A single arginine gives this target site its character: a long, positively charged side chain on a helix, facing the binder where the starting model gathers several acids. Around it lie more arginines, an exposed strand edge and a greasy patch between strand and helix. The target is a DUF559 domain-containing protein from Micrococcales, and the binder is a small designed protein of 82 residues.

Target sequence: MSVPDALARMLSCRGPVDAIVAIDSALAGRLVTVEEIAARVRGPRQVGARLALRQADARSQSPIETVARLALMQAGLRVEPGVRIAGVGWVDLVVEGRVVVELDGFAYHSGRAEYREDRRRDRELVRQGYLVLRFTYEDVMRSPSMVVRAVQAVLTAQG

Starting binder sequence: QELSFEEELRQLIEQLEEIEGVTPELVPDDDGDLFLTIFLSRDDDDDDDDSSFIFYFDDDLEDSPEARRQLRIIRAVLPFLR

Predicted complex (target, then binder):
């Protein structure tokens, strides 16, 4: 019926990832507040729903961003979605303050203007000390563990 | 005998080229700095949308602490790619 009622039901009846994808989108669109959803998952059998709701973040503006963020968080990594970096603009995720993860990664053969702007952004990120990884929709949705392993490998080398 | 920075980078790129489904590309940008992108290919019919790891070096490939950090990261990523 209401948006908060529907989202709370998803937290209880669906896998937590699907529910959090929907919740992140609704929060980003300002259709609901976390408090409105939380009010509907207070029961003793809803501890899992309340824990899942804590992982919601309005700064993840697409399903791929939410899926990648949750996989990285589940691996114990600190993840900040929707970060503005001076000289660069908005990046999708920053992991452990050091790794920029861009999702829907720029294809080499995309339009020239998009290609050159992506290279300019990547150069500036690296100059500021970030490590940059790009992942396609398919890689994230089919193998979130691959995203985690790649980020972990890069972080281990960083020390 | 210690490898120079440029020799070590070349050896890493050669190792990357040997890995199935991995395509390293080292190209200059508009300012002449070198942009190493390591593409991860899934299928031959989708070469326009690959995941990638991005590394950046100054155009003169100076042996600097920043350049050596990039090499350490590439070296650490190699086992993951294999």
């Amino acid at each position: 019926m209401s948006v908060p009622d529907a989202l709370a039901r998803m937290l209880s009846c669906r896998g937590p990832v699907d529910a959090i994808v929907a919740i992140d989108s609704a929060l980003a669109g300002r259709l609901v507040t976390v408090e409105e959803i939380a009010a509907r998952v207070r029961g003793p059998r809803q501890v899992g729903a309340r824990l899942a709701l804590r992982q919601a973040d309005a700064r993840s503006q697409s399903p791929i961003e939410t899926v990648a963020r949750l996989a990285l968080m589940q691996a114990g990594l600190r993840v900040e979605p929707g970060v503005r970096i001076a000289g660069v603009g908005w990046v999708d995720l920053v992991v452990e303050g050091r790794v920029v993860v861009e999702l829907d990664g720029f294809a080499y053969h995309s339009g020239r203007a998009e290609y050159r702007e992506d290279r300019r952004r990547d150069r500036e990120l690296v100059r500021q000390g970030y490590l940059v990884l790009r992942f396609t929709y398919e890689d994230v949705m089919r193998s979130p563990s691959m995203v985690v392993r790649a980020v972990q490998a890069v972080l281990t080398a960083q020390g | 005998q210690e490898l120079s920075f440029e020799e070590e980078l070349r050896q890493l790129i050669e190792q990357l080229e040997e890995i199935e489904g991995v395509t390293p590309e080292l190209v200059p940008d508009d300012d002449g700095d070198l942009f190493l992108t390591i593409f991860l290919s899934r299928d031959d019919d989708d070469d326009d949308d690959d995941s990638s790891f991005i590394f950046y070096f100054d155009d003169d490939l100076e042996d600097s602490p920043e350049a050596r950090r990039q090499l350490r990261i590439i070296r650490a990523v190699l086992p993951f790619l294999r």

The arginine is target Arg123. In the starting model, binder Asp29, Asp31 and Asp33 all form salt bridges with it. Binder strand 3 runs along target residues 132 to 134, while Phe53 and helix 2 cover the greasy patch.

Every structure and every verdict on binding here is computed, a prediction resting on the score of a modelled interface, not a measurement. Each mutant is built from the parent, the best design so far, and replaces it only if it scores better.

## Mutant 1: T37D

Thr37 sits on binder strand 2 and makes no steady contact with the target. The swap exchanges a small neutral side chain for an acid.

The mutant is superior by the score and becomes the parent. Asp37 now forms a salt bridge with target Arg119. As this is the only swap, the gain belongs to it, and the pairing of opposite charges is the likely reason. Nearby, Phe53 trades its contact with target Phe135 for one with Val154.

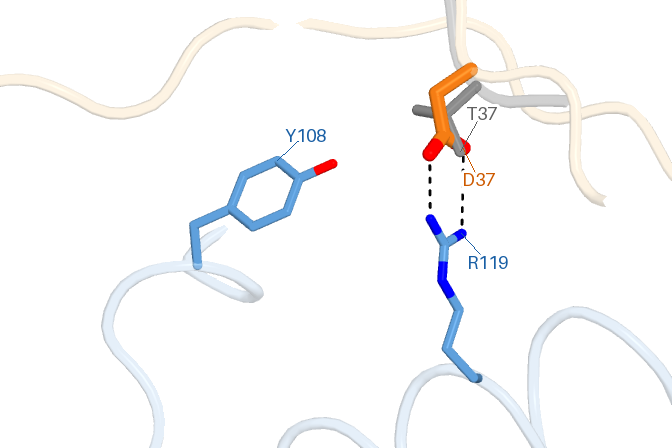
Close-up of T37D, with the old side chain in gray, the new one in orange and target Tyr108 and Arg119 in blue. Each close-up shows one of several predicted models, with close polar atoms joined by dashes; only those that persist from model to model count as bonds in the text.

## Mutant 2: S52L

Ser52 is on strand 3, where its backbone hydrogen-bonds with the backbone of target Arg134. The swap puts a larger, greasy side chain there.

It is predicted to be harmless, no better and no worse, so the parent stays. The backbone pairing survives, and Leu52 also rests against Arg134. Meanwhile, Tyr56 loses a hydrogen bond to target Arg127. The added contact and the lost one may roughly cancel.

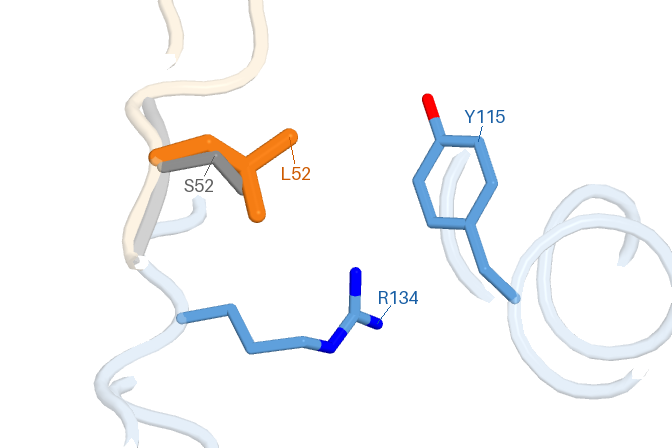
Close-up of S52L, with target Tyr115 and Arg134.

## Mutant 3: R42K, S51K, F55Y, I73L

Four swaps come together. Arg42, in a loop, only grazes target Asp139. Ser51, in the loop before strand 3, touches Phe135 and hydrogen-bonds to Asp139 and to the backbone of Thr136. Phe55, on strand 3, has no steady contact. Ile73, on helix 2, lies against Leu131, Val154 and Ala157.

The mutant underperforms in silico by a wide margin, and the parent stays. The model offers no trustworthy placement, so there are no new contacts to read. Putting a long charged lysine where a small serine fitted could be part of the trouble, but the four swaps cannot be separated.

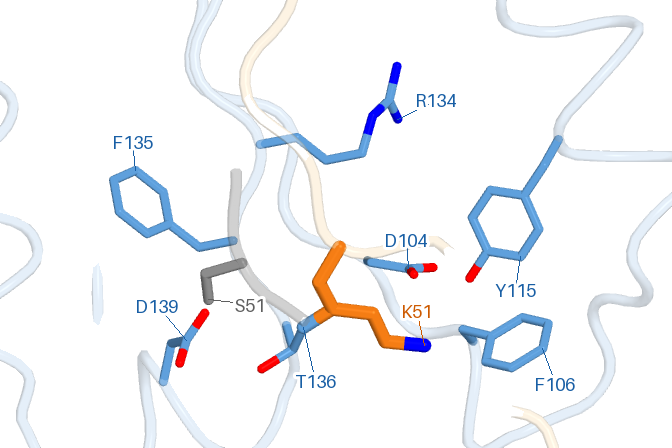
Close-up of S51K, with target residues including Phe135, Thr136 and Asp139.

## Mutant 4: F35R, S52Y

Phe35, on strand 2, lies against target Arg119, Asp122 and Arg123. Ser52 keeps its backbone pairing with Arg134. The swaps bring a positive charge to the first position and a large aromatic ring to the second.

By the score, this pair is level with the parent, which stays. Arg35 forms a salt bridge with Asp122 but also sits close to Arg119, which carries the same charge. That attraction and repulsion may offset each other. Tyr52 keeps the backbone pairing and adds contact with Arg134.

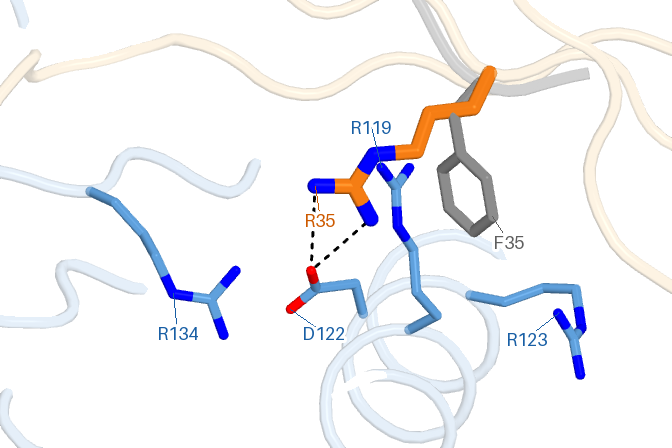
Close-up of F35R, with target Arg119, Asp122, Arg123 and Arg134.

## Mutant 5: D50T, I73V

Asp50, in the loop before strand 3, just reaches target Thr136. Ile73 covers Leu131, Val154 and Ala157 from helix 2. One swap removes a charge; the other trims a greasy side chain slightly.

The mutant outperforms the parent in silico, and both swaps are carried forward. Val73 touches the same three residues as isoleucine did, and Thr50 still makes only light contact. Elsewhere, the side chain of Arg69 gains a hydrogen bond to the backbone of target Gly129. The contacts do not show which swap matters.

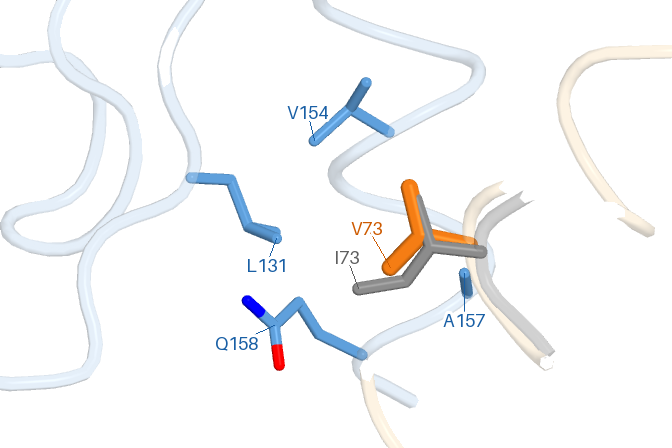
Close-up of I73V, with target Leu131, Val154, Ala157 and Gln158.

## Mutant 6: D33Y, L40S, F53I, R69Y

Asp33, on strand 2, forms a salt bridge with target Arg127. Leu40, on the same strand, grazes Met146. Phe53, on strand 3, fills a pocket of contacts with Leu133, Ala150 and Val154. Arg69, on helix 2, touches Leu131 and hydrogen-bonds to the backbone of Gly129.

Together these swaps are predicted to be very harmful, and the parent stays. No reliable pose emerges. Tyr33 cannot supply the negative charge that paired with Arg127, which may contribute, but the blame cannot be divided.

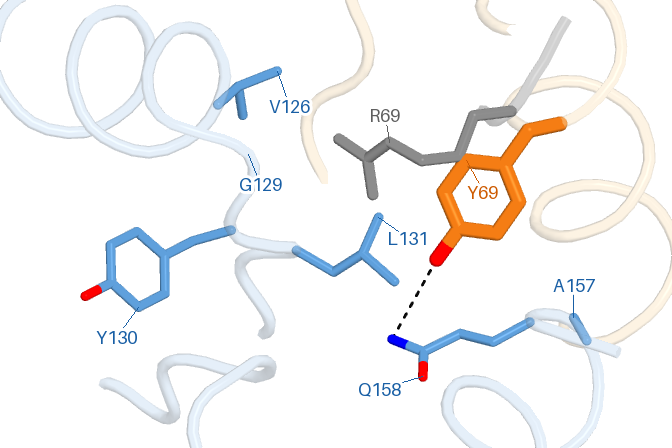
Close-up of R69Y, with target residues including Gly129, Tyr130 and Leu131.

## Mutant 7: E2P, E8Q, S52Q, D58E

Glu2, near the start of the chain, and Glu8, on helix 1, make no steady contact with the target. Nor does Asp58, in the loop after strand 3. Ser52 holds its backbone pairing with Arg134.

The mutant is superior by the score, and all four swaps join the parent. Glu58 now forms a salt bridge with target Arg127, a plausible source of the gain because it pairs opposite charges. Gln52 keeps the backbone pairing, and positions 2 and 8 remain without contacts. Arg42 also gains a salt bridge with Asp139, while Tyr56 loses its hydrogen bond to Arg127. No swap can claim the credit alone.

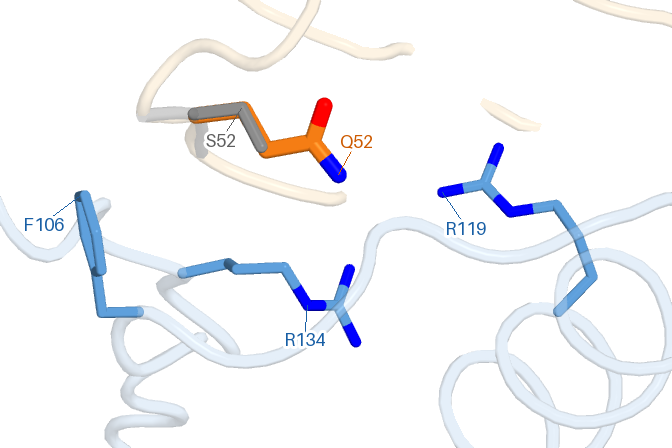
Close-up of S52Q, with target Phe106, Arg119 and Arg134.

## Mutant 8: Y56W

Tyr56, on strand 3, lies against target Arg123 and Val126. The swap keeps an aromatic side chain but makes it larger.

It is predicted to be harmless, matching the parent, which stays. Trp56 keeps both contacts and extends to Arg127. However, Asp33 loses its salt bridge with Arg127. More aromatic contact and less charge pairing may balance out.

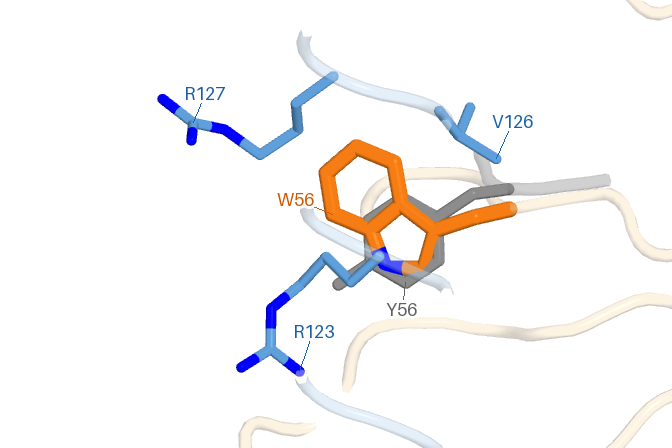
Close-up of Y56W, with target Arg123, Val126 and Arg127.

## Mutant 9: F35W, D49N, F53E, I54L

Phe35 covers Arg119, Asp122 and Arg123. Asp49, in the loop before strand 3, touches Thr136 and lies near target Asp104, a like charge. Phe53 meets Leu133, Ala150 and Val154. Ile54, next along strand 3, touches Asp122 and Val132, and its backbone pairs with that of Val132.

This mutant is far inferior by the score, so the parent stays. Again the model settles on no dependable pose. F53E places a negative charge where the target offers greasy side chains, a likely handicap, though not an isolated one.

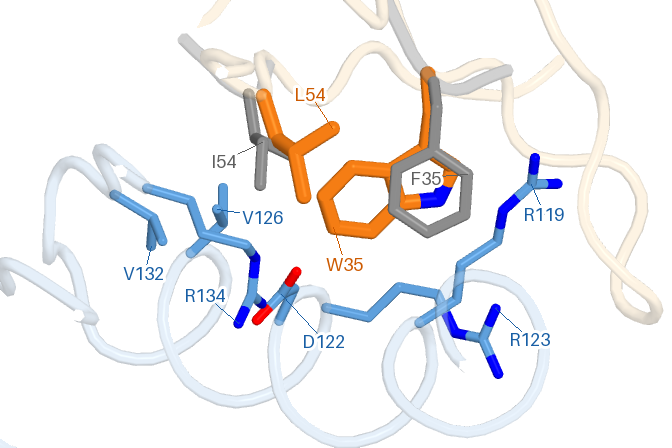
Close-up of F35W and I54L, with target residues including Arg119, Asp122, Arg123 and Val132.

## Mutant 10: D30E, S51A

Asp30, on strand 1, has no steady contact. Ser51 touches Phe135 and hydrogen-bonds to Asp139 and to the backbone of Thr136. Alanine is similar in size to serine but lacks its hydroxyl.

The pair underperforms in silico, and the parent stays. Ala51 keeps only the contact with Phe135, while Glu30 just grazes Arg123. Loss of the polar side chain at position 51 is the likely reason, though D30E is not ruled out. New hydrogen bonds from Thr50 and Gln52 do not make up the difference.

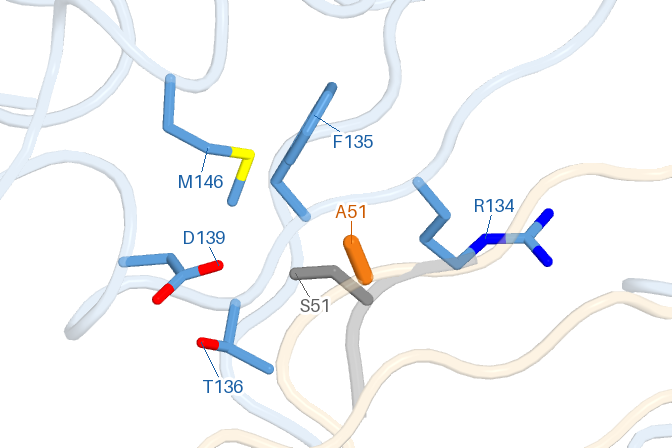
Close-up of S51A, with target residues including Phe135, Thr136 and Asp139.

## Mutant 11: D49P

Asp49 touches Thr136 but sits near the like-charged Asp104. The swap removes the charge and brings in a rigid proline.

The score barely registers the change, and the parent stays. Pro49 still touches Thr136 and no longer faces Asp104 with a like charge. At the same time, Arg42 loses its salt bridge with Asp139. Relief in one place and loss in another may cancel.

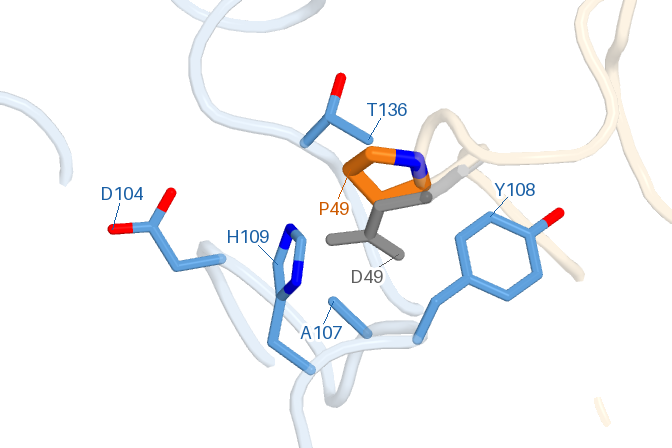
Close-up of D49P, with target residues including Asp104 and Thr136.

## Mutant 12: F35M, T50S, F53L, V73N

Phe35 covers Arg119, Asp122 and Arg123, and Thr50 grazes Thr136. Phe53 meets Leu133, Ala150 and Val154, while Val73 meets Leu131, Val154 and Ala157.

The combination is predicted to be very harmful, and the parent stays. Met35 and Ser50 keep their predecessors' contacts, but Leu53 retains only Leu133 and Asn73 only Leu131. The shrunken greasy contact at positions 53 and 73 probably matters, but the two are not tested apart. Glu58 also loses its salt bridge with Arg127.

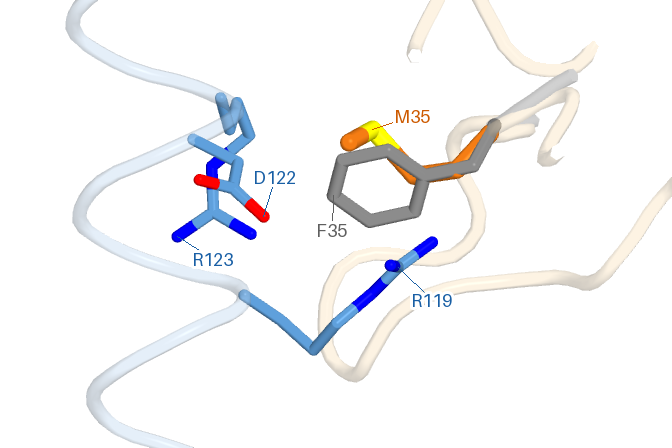
Close-up of F35M, with target Arg119, Asp122 and Arg123.

## Mutant 13: F53H, Y56N

Both swaps are on strand 3. Phe53 meets Leu133, Ala150 and Val154; Tyr56 meets Arg123 and Val126. Histidine and asparagine are both more polar than phenylalanine.

The mutant underperforms in silico by a large margin, leaving the parent in place. There is no credible pose from which to read contacts. Polar histidine is probably a poor match for the greasy surroundings of position 53, but Y56N may share the blame.

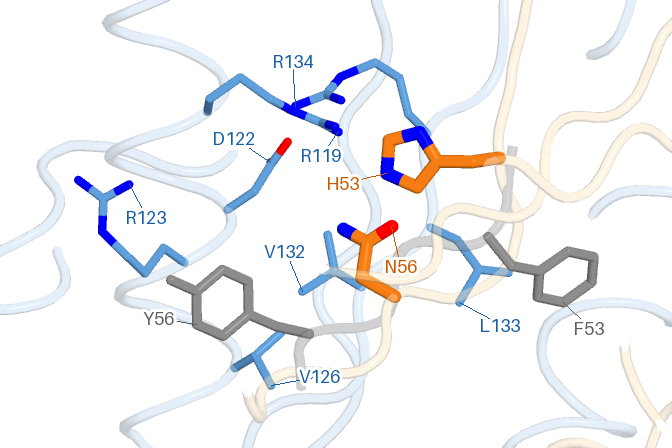
Close-up of F53H and Y56N, laid onto the earlier design's pose, with target residues including Arg123, Val126 and Leu133.

## Mutant 14: D37T, Q52S, L61K, E66A

Two swaps restore starting residues. Asp37 forms the salt bridge with Arg119, and Gln52 has its backbone pairing with Arg134. Leu61, in a loop, touches nothing steadily; Glu66, on helix 2, grazes Val126.

The mutant is inferior by the score, and the parent stays. Thr37 merely brushes Arg119, Ser52 keeps the backbone pairing, and positions 61 and 66 have no steady contact. Losing the charge pair at position 37 is the likeliest reason, although the swaps come as a group.

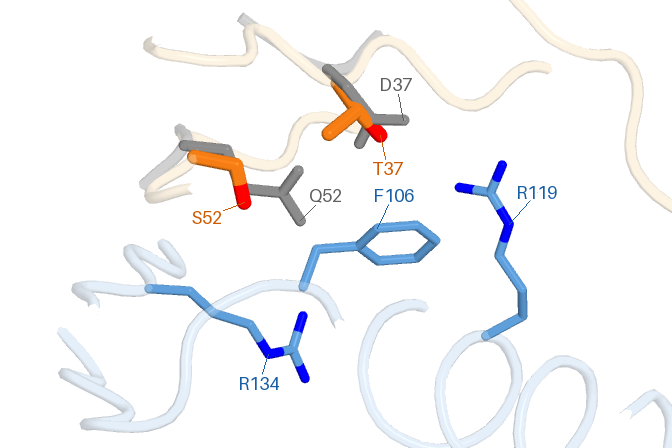
Close-up of Q52S and D37T, with target Phe106, Arg119 and Arg134.

## Mutant 15: S51P, Y56H, A76V, F80L

Ser51 has its contact with Phe135 and hydrogen bonds to Asp139 and the backbone of Thr136. Tyr56 covers Arg123 and Val126. On helix 2, Ala76 touches Ala157, and Phe80 touches Arg149, Ala150 and Ala153.

Together the swaps are predicted to be very harmful; the parent stays. The new side chains have no reliable placement. Proline lacks the hydroxyl of Ser51, one possible cause among several.

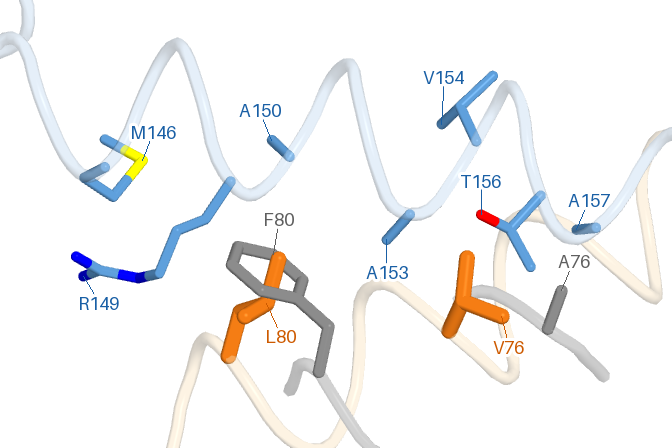
Close-up of F80L and A76V, with target residues including Arg149, Ala150, Ala153 and Ala157.

## Mutant 16: V27N, S51A, I54L, F80A

Val27, on strand 1, grazes target Tyr115. Ser51 has its contact with Phe135 and its two hydrogen bonds. Ile54 touches Asp122 and Val132, and Phe80 covers Arg149, Ala150 and Ala153.

This mutant falls far below the parent in silico, and the parent stays. Leu54 reproduces the contacts of isoleucine, but Ala51 loses both hydrogen bonds and Ala80 touches nothing steadily. The small alanine at position 80 probably gives up useful contact, though its share of the loss is unknown. New salt bridges to target Arg112 do not rescue the score.

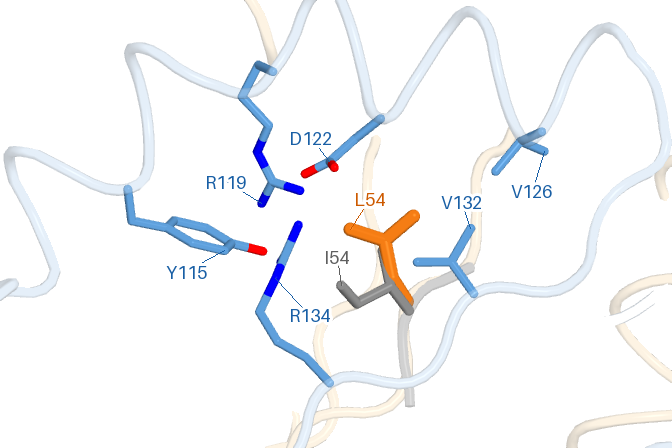
Close-up of I54L, with target residues including Asp122 and Val132.

## Mutant 17: D37K, L40Y, I54L, Q70V

Asp37 forms the salt bridge with Arg119. Leu40 grazes Asp139 and Met146, Ile54 touches Asp122 and Val132, and Gln70, on helix 2, grazes Val126.

The result is far inferior by the score, and the parent stays. Lys37 only brushes Arg119; two positive charges repel, a likely part of the loss. Leu54 again keeps the old contacts, Tyr40 adds a light touch on Phe135, and Val70 has none. Glu58 also loses its salt bridge with Arg127.

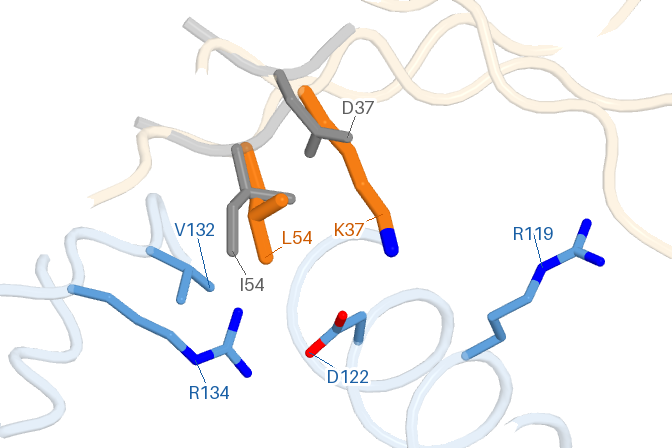
Close-up of I54L and D37K, with target Arg119, Asp122, Val132 and Arg134.

## Mutant 18: Y56W, E66A

Tyr56 covers Arg123 and Val126, while Glu66 grazes Val126. The tryptophan swap returns, this time with the loss of a charge on helix 2.

The pair is predicted to be harmless, and the parent stays. Trp56 keeps both contacts, and Ala66 has none. Asp33 and Glu58 both lose their salt bridges with Arg127, yet the score holds steady. The contacts do not explain why.

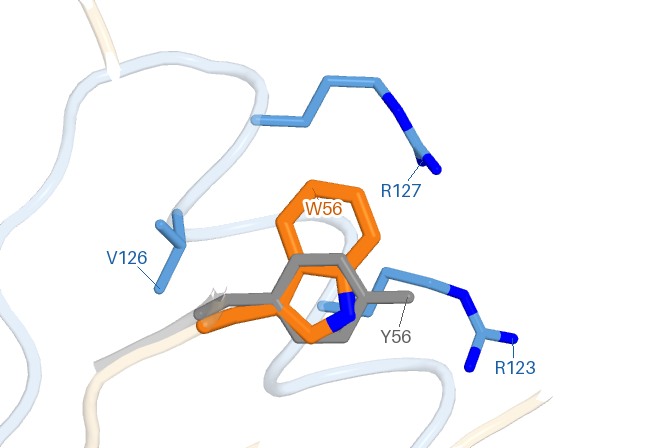
Close-up of Y56W, with target Arg123, Val126 and Arg127.

## The best design

The overall best is the parent established by mutant 7. It carries T37D, D50T, I73V, E2P, E8Q, S52Q and D58E, and is predicted to be far superior to the starting design.

Final binder sequence: QPLSFEEQLRQLIEQLEEIEGVTPELVPDDDGDLFLDIFLSRDDDDDDDTSQFIFYFEDDLEDSPEARRQLRVIRAVLPFLR

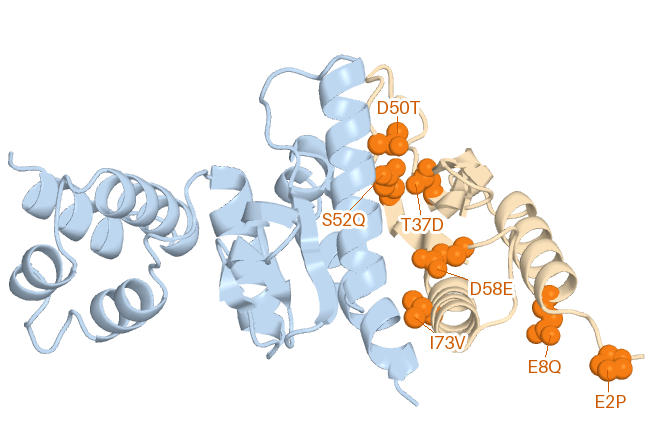
The whole final complex, with the target in pale blue, the binder in pale orange and the side chains that differ from the start as orange spheres.

## What this target wants from a binder

The predictions favor acids facing the target's arginines. Asp37 opposite Arg119 has the clearest support: adding it alone helps, while threonine and lysine there appear in losing groups. Asp29 with Arg123, and Asp33 and Glu58 with Arg127, fit the same pattern, but less firmly, since mutant 18 loses two of these bridges at no predicted cost.

The greasy patch appears to want greasy side chains of the right size. Phe53 is the safest choice, as isoleucine, leucine, glutamate and histidine all occur in heavily losing groups. Valine suits position 73, and Phe80 looks worth keeping. None of these positions is tested alone.

At position 51, a small side chain with a hydroxyl is favored; alanine, lysine and proline all appear in losing groups. Position 56 accepts tyrosine or tryptophan. Position 52 is tolerant because its backbone makes the key pairing. Ile54 is best left alone: leucine appears only in heavily losing groups, even where its contacts look unchanged.

What to avoid, then, is positive charge facing Arg119 from position 37, polar or charged groups in the greasy patch, and several simultaneous changes to core contacts. That last habit also hides which swap did the damage.